The target is a SnoaL-like domain-containing protein from Actinomycetes, possibly just one domain of the full protein.

Target sequence: MTSQDDVALVLGAYEAWERGDIDAAVAPMHPDIVWIEPEEFPMRGERRGPAAVHEYLDASRKGWREMRSQRRASVVGDTVEIAHHLEGVLLDGTPNTVDVVDVFTVRDGQVVRMEAYCR

The binder is a helical miniprotein of 63 residues, starting from this sequence: MSIEEQAKNNEELKELFIILYNASLGSPSIRKRFKAIIDKDYSPEEAFDRLKELLEYVKEENK

Predicted starting complex, target first:
Amino acid sequence: MTSQDDVALVLGAYEAWERGDIDAAVAPMHPDIVWIEPEEFPMRGERRGPAAVHEYLDASRKGWREMRSQRRASVVGDTVEIAHHLEGVLLDGTPNTVDVVDVFTVRDGQVVRMEAYCR
Amino acid sequence: MSIEEQAKNNEELKELFIILYNASLGSPSIRKRFKAIIDKDYSPEEAFDRLKELLEYVKEENK
């Protein structure tokens, strides 16, 4: 498994999330995945396991009426870092733009950890 | 009961919560205000009013 295979795995999950396929988005996750949102976010804290992550990702995706997702991936040590840019309109038509960094740890073709940071 | 827990049982409140959550990801000022609301125990009516007020703030900030 190469670093580029890890990047492709992670980017595929973002593409799935963008189209609303949350089952596909969590498919590469290890059963013991740890998913961490930063303290300054309203839905902050640690989630464990693909089911808890599925719930979070589904909620976050459903808030957008129209959205474009742009990803820039880089490899930093044994992590894949994604600069994630979102822009579009929320359910009520309010324009919205998001910039965050998501840091993924991949082991043996499975995502074992994600930690998000405010840009 | 937290607003987050109340939102699970109220579709109108849930929609407001999801909108504001996504708006908060893009703005430190909205994040701070949203956290201040969700960290308190409110009656259902008060929770709805506070979130609607925040949504109006969000709309003004995005104009």

The site on the target spans a loop from Glu39 to Arg44, a helical stretch from Glu55 to Lys62 followed by Trp64, and a strand-and-loop region from Leu86 to Val98. All structures and binding effects here are computed estimates that only experiments could confirm. Each mutant is compared with the parent, the best design so far, and substitutions always refer to the binder.

## Mutant 1

I18Y/G26S/N62L ranks better and becomes the parent. Ile18 only grazes the target, whereas the longer Tyr18 lies against its Ala59 and Lys62. Ser26 adds a hydroxyl that hydrogen-bonds to target Asn96. Leu62 trades a hydrogen bond to the backbone of target Pro95 for packing on Thr94. Any of these could contribute.

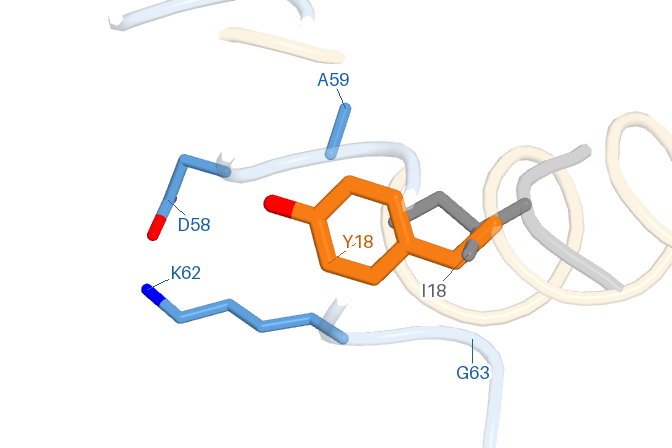
I18Y beside target Ala59 and Lys62, with the old side chain gray, the new one orange and target residues blue. In every panel, a dashed line is a polar contact in that particular model; the text counts only contacts that most of the models share.

## Mutant 2

With N22R/A23W, predicted binding is greatly reduced, and no reliable pose emerges. In the parent, Asn22 hydrogen-bonds to target Trp64 and the backbone of Ser60, while Ala23 sits near target Leu90 and Asn96. Two much larger side chains may not fit here.

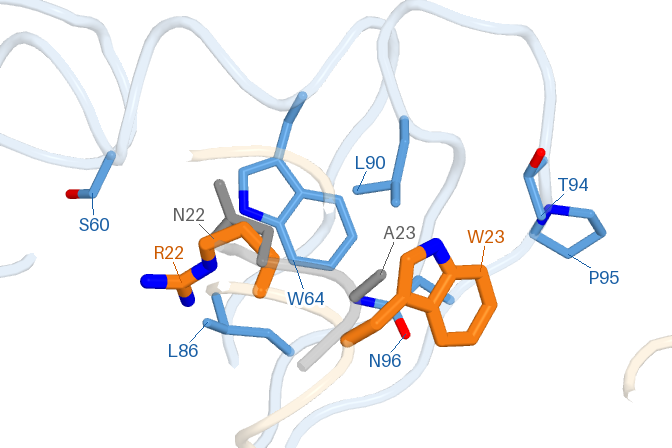
N22R/A23W near target Ser60, Trp64, Leu90 and Asn96.

## Mutant 3

E4A/Y18F/L25F ranks far worse. Ala4, like Glu4, scarcely reaches the target. Phe18 lacks tyrosine's hydroxyl and loses target Lys62. Phe25 keeps leucine's contacts with target Phe41 and Val98 and adds Val100, but binder Phe21's counterpart in this parent, Tyr21, slips off target Ser60. The bulkier ring at 25 may displace its neighbours.

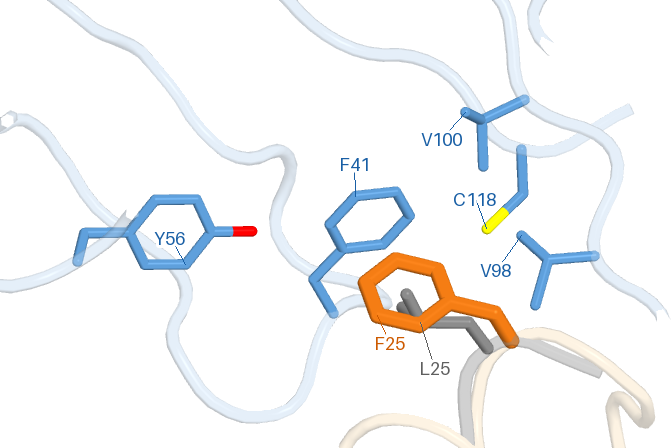
L25F among target Phe41, Val98 and Val100.

## Mutant 4

Y18E/Y21T/N22Y/S24I also ranks far worse, and the binder cannot be placed with confidence. It removes the rings that rest on the target helix, replaces the hydrogen-bonding amide at 22 and enlarges the residue facing target Pro42. Any of these could disrupt the fit.

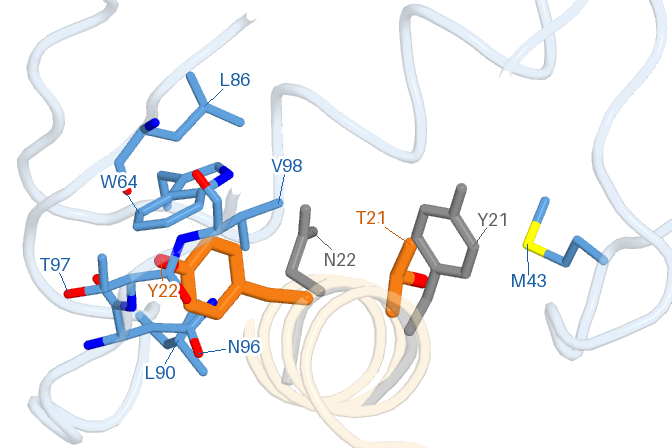
Y21T/N22Y laid onto the parent's pose, near target Met43, Trp64 and Asn96.

## Mutant 5

K8G/F17D/L25I reduces predicted binding. Gly8 gives up the salt bridge to target Glu55, and Asp17 loses phenylalanine's hydrophobic contact with target Met43. Ile25 still touches target Phe41 and Val98, so the first two substitutions are the more visible suspects.

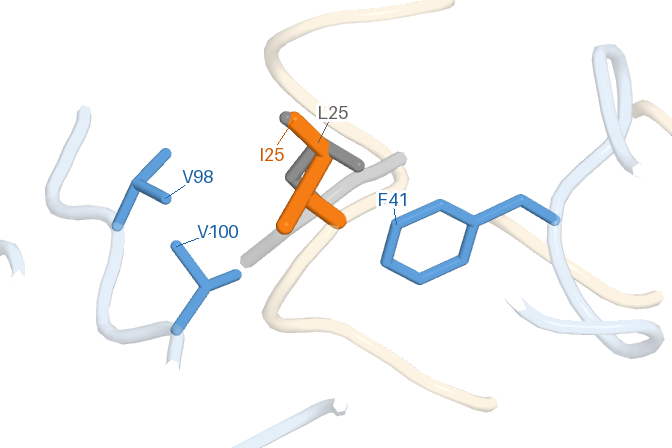
L25I beside target Phe41 and Val98.

## Mutant 6

Y21F/A36P improves predicted binding and is carried forward. Phe21 loses tyrosine's hydrogen bond to target Tyr56, but still packs on Met43, Tyr56 and Ser60 and now reaches Ala59. This surface appears to need the ring more than the hydroxyl. Position 36 has no lasting target contact before or after, so any effect of proline is unexplained.

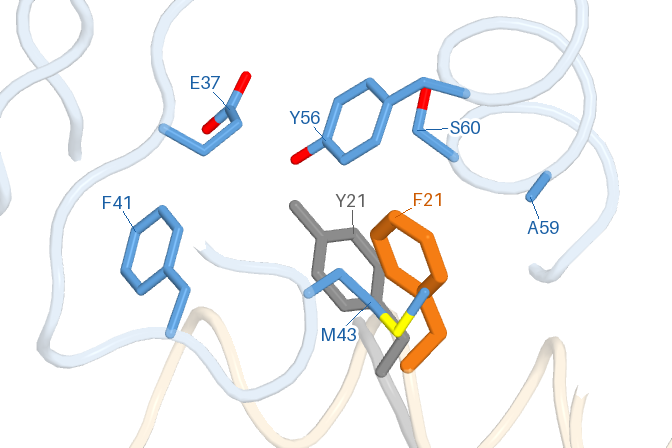
Y21F among target Met43, Tyr56, Ala59 and Ser60.

## Mutant 7

Q6L/N9K/N22Q/K59R ranks better and is the new parent. Gln22 keeps asparagine's hydrogen bonds and, being one methylene longer, also packs on target Leu90. Arg59 forms a salt bridge with target Asp92, which lysine only brushes. Positions 6 and 9 stay clear of the target, making 22 and 59 the likelier contributors.

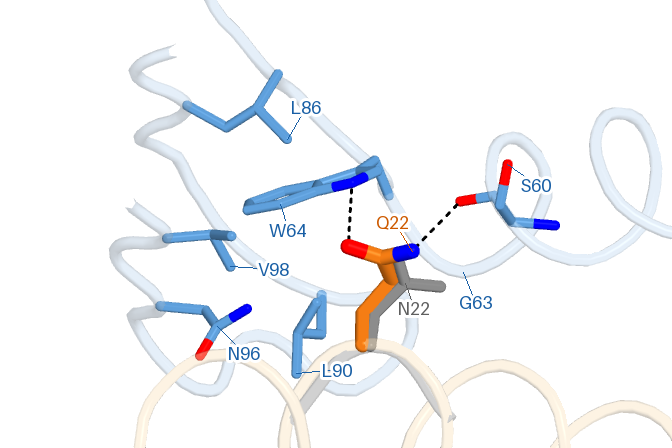
N22Q among target Ser60, Trp64, Leu90 and Asn96.

## Mutant 8

Predicted binding falls sharply with E4W/Q22F/A23I/R31M. Trp4 stays on target Met43, Ile23 gains Leu90, and Met31 exchanges Phe41 for Glu40. Phe22 adds packing on target Val98 but cannot hydrogen-bond through its side chain to Ser60 or Trp64. Binder Phe21 also loses target Tyr56 and Ala59. Extra hydrophobic contact seems a poor replacement for the amide.

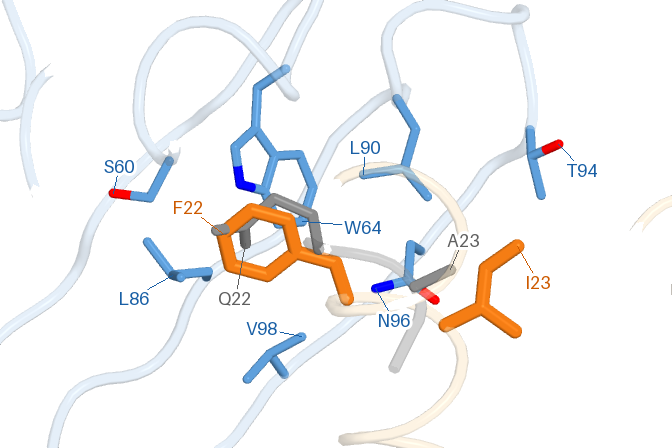
Q22F/A23I near target Ser60, Trp64, Leu90 and Val98.

## Mutant 9

F34L/D39S/L55V ranks far below the parent. Leu34 still meets target Pro42, though without an aromatic face, and position 55 remains marginal. Ser39 loses the salt bridge to target Arg44, and binder Lys35 loses its hold on Arg44 and the backbone of target Glu39. The aspartate may help by offsetting the like charges of Lys35 and Arg44.

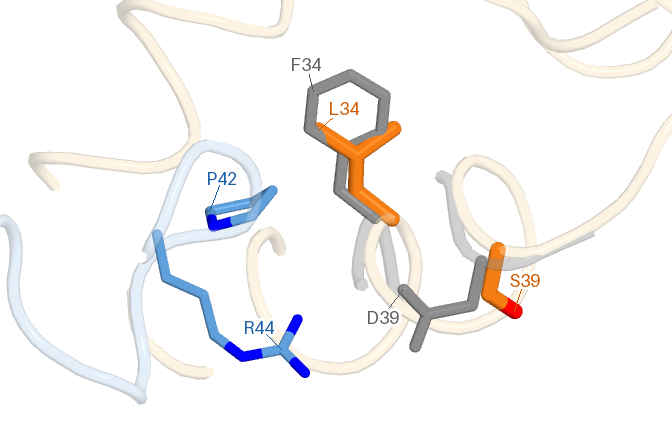
F34L/D39S beside target Pro42 and Arg44.

## Mutant 10

For F21I/F34N/L55A, predicted binding is much reduced. Ile21 keeps target Met43 and Ala59 but no longer reaches Tyr56 or Ser60. Polar Asn34 leaves target Pro42, as do binder Arg31 and Lys35, and Ala55 loses a faint contact with target Asp92. Losing both rings probably loosens the packing.

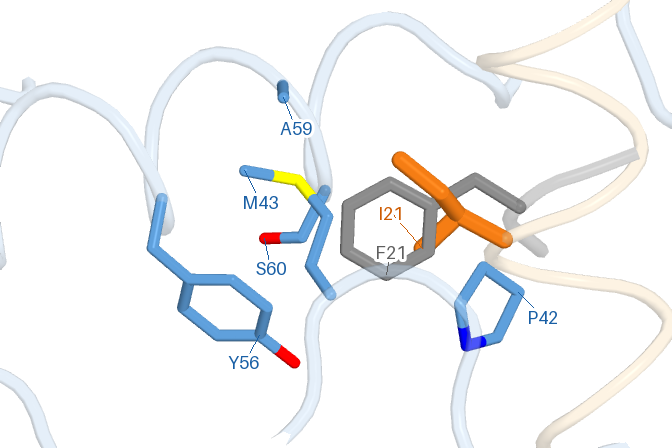
F21I near target Met43, Tyr56, Ala59 and Ser60.

## Mutant 11

I19K/L25G/S26F/L55F ranks far worse and yields no dependable pose. It puts a charge where Ile19 meets target Leu90 and Leu91, strips away the side chain against Phe41 and Val98, and removes the hydroxyl that bonds to Asn96. Glycine also tends to destabilize helices, so several explanations are plausible.

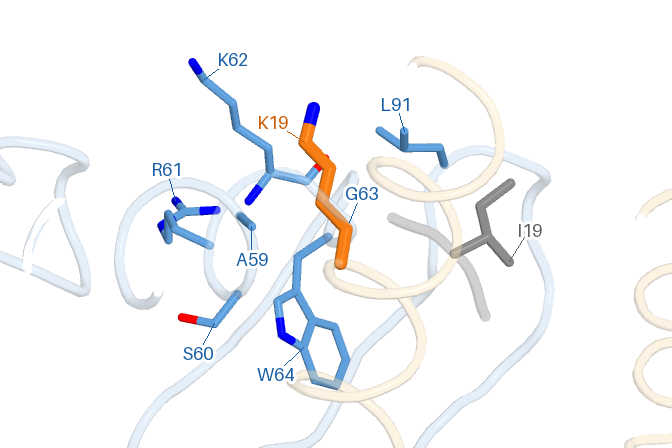
I19K laid onto the parent's pose, near target Gly63, Trp64 and Leu91.

## Mutant 12

E4F/F17L/R31H/L55S greatly reduces predicted binding, leaving the placement uncertain. In the parent, Glu4 and Phe17 touch target Met43, and Arg31 lies along Phe41 and Pro42. Shorter side chains at 17 and 31 may cover this loop less well, although the contacts do not single out a cause.

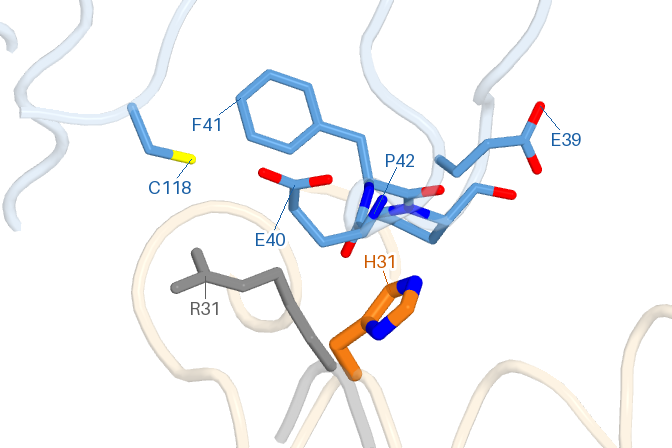
R31H beside target Glu40, Phe41 and Pro42.

## Mutant 13

K8I/F21W/S24N/D39E ranks much worse. Trp21 keeps phenylalanine's contacts and adds target Pro42, which Asn24 touches as serine does. However, Ile8 loses the salt bridge to target Glu55, and Glu39 of the binder loses the one to Arg44 despite keeping its charge. Binder Lys35 again loses its backbone hydrogen bond. Side-chain length appears to matter at 39.

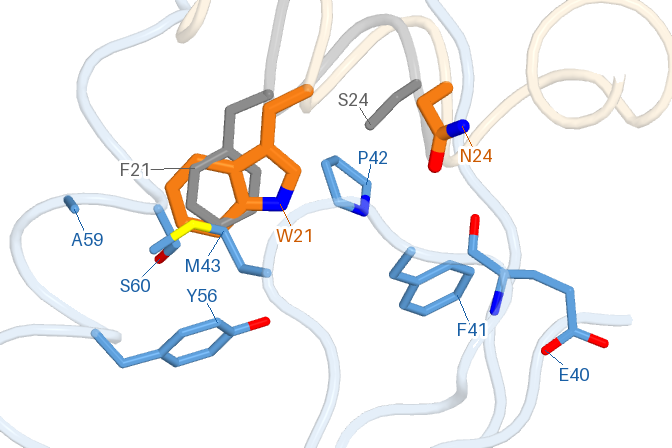
F21W/S24N near target Pro42, Met43 and Tyr56.

## Mutant 14

With I19M/Q22K/F34R, the design ranks far worse and has no convincing pose. Lysine cannot accept a hydrogen bond from target Trp64 as an amide can. Arg34 puts a charge where a ring meets target Pro42, and flexible methionine replaces the branched isoleucine against Leu90 and Leu91. Their separate effects are unknown.

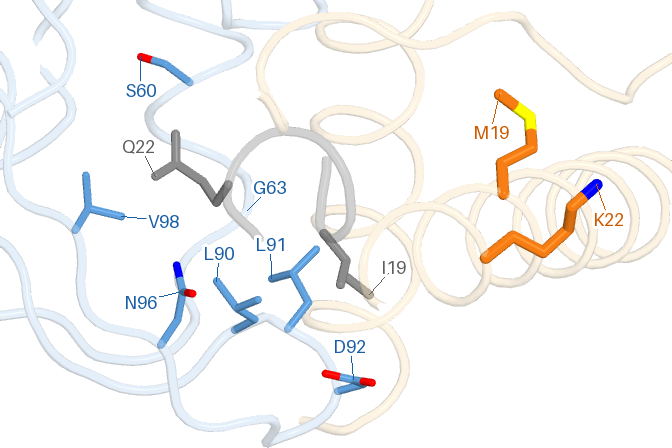
I19M/Q22K laid onto the parent's pose, near target Ser60, Leu90 and Leu91.

## Mutant 15

Q22M/L25N strongly reduces predicted binding. Met22 preserves glutamine's packing and the bond from its own backbone to target Asn96, but loses the hydrogen bonds to Ser60 and Trp64. Asn25 still touches target Phe41 and Val98, now with a polar group. Each position seems to receive the chemistry that suits the other.

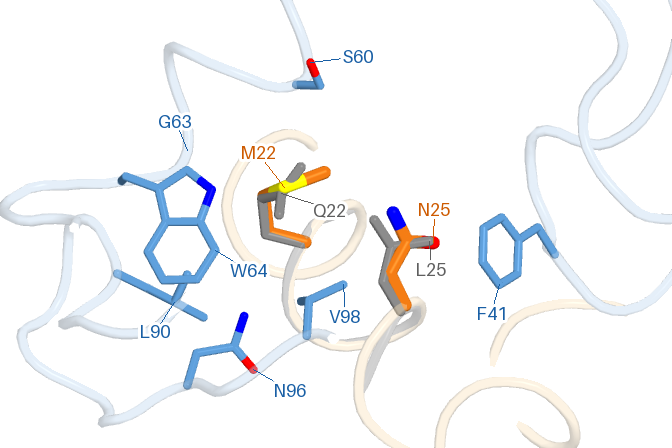
Q22M/L25N among target Phe41, Ser60, Trp64 and Val98.

## Mutant 16

I19K/F21I/S24A/I38E ranks far worse. Lys19 loses target Leu91, and Ile21 shifts toward Pro42, leaving Tyr56, Ala59 and Ser60. Ala24 stays on target Pro42, while Glu38 gains that contact and a hydrogen bond to the backbone of Met43. These gains apparently cannot offset the lost packing.

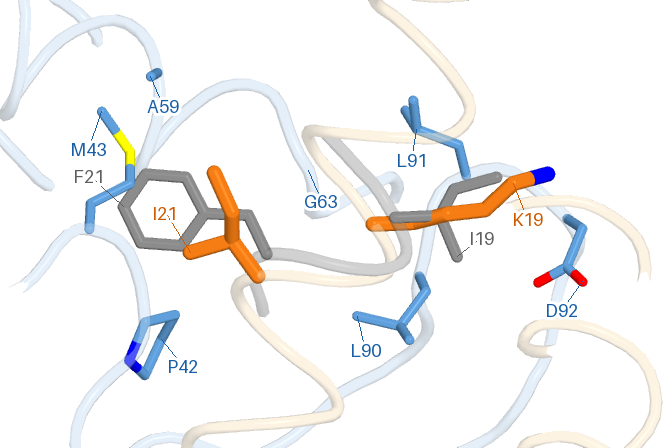
I19K/F21I near target Met43, Ala59, Leu90 and Leu91.

## What this target wants

The best design is mutant 7, carrying Q6L/N9K/I18Y/Y21F/N22Q/G26S/A36P/K59R/N62L. It ranks far better than the start, with a confidently predicted interface.

Final sequence: MSIEELAKKNEELKELFYILFQASLSSPSIRKRFKPIIDKDYSPEEAFDRLKELLEYVREELK

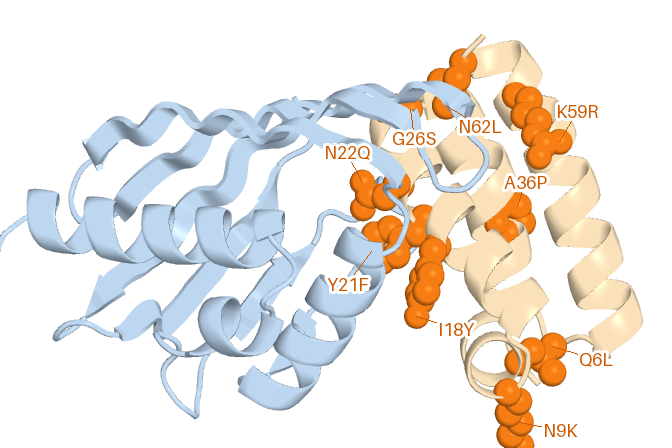
The final complex, with the target pale blue, the binder pale orange and substituted side chains as orange spheres.

Every mutant combines substitutions, so preferences at single positions are inferences. The binder's second helix carries most of the interface. There the predictions favor an amide at 22, preferably glutamine, bonding to target Trp64 and the Ser60 backbone. Around it they favor Phe21 and Tyr18 against the target helix, Phe17 on target Met43, Ile19 on target Leu90 and Leu91, and Leu25 on target Phe41 and Val98, with small residues at 23 and 24 and serine at 26.

On the third helix, they favor Arg31 and Phe34 against target Pro42, and Lys35 beside the same loop. Salt bridges complete the interface: binder Lys8 with target Glu55, binder Asp39 with target Arg44, and binder Arg59 with target Asp92.

The predictions argue against replacing the amide at 22 with hydrophobic or charged side chains, putting polar groups at 17, 19, 25 or 34, changing the ring size at 21 or removing that ring, and breaking the salt bridges. Added bulk is not favored simply because it touches more of the target.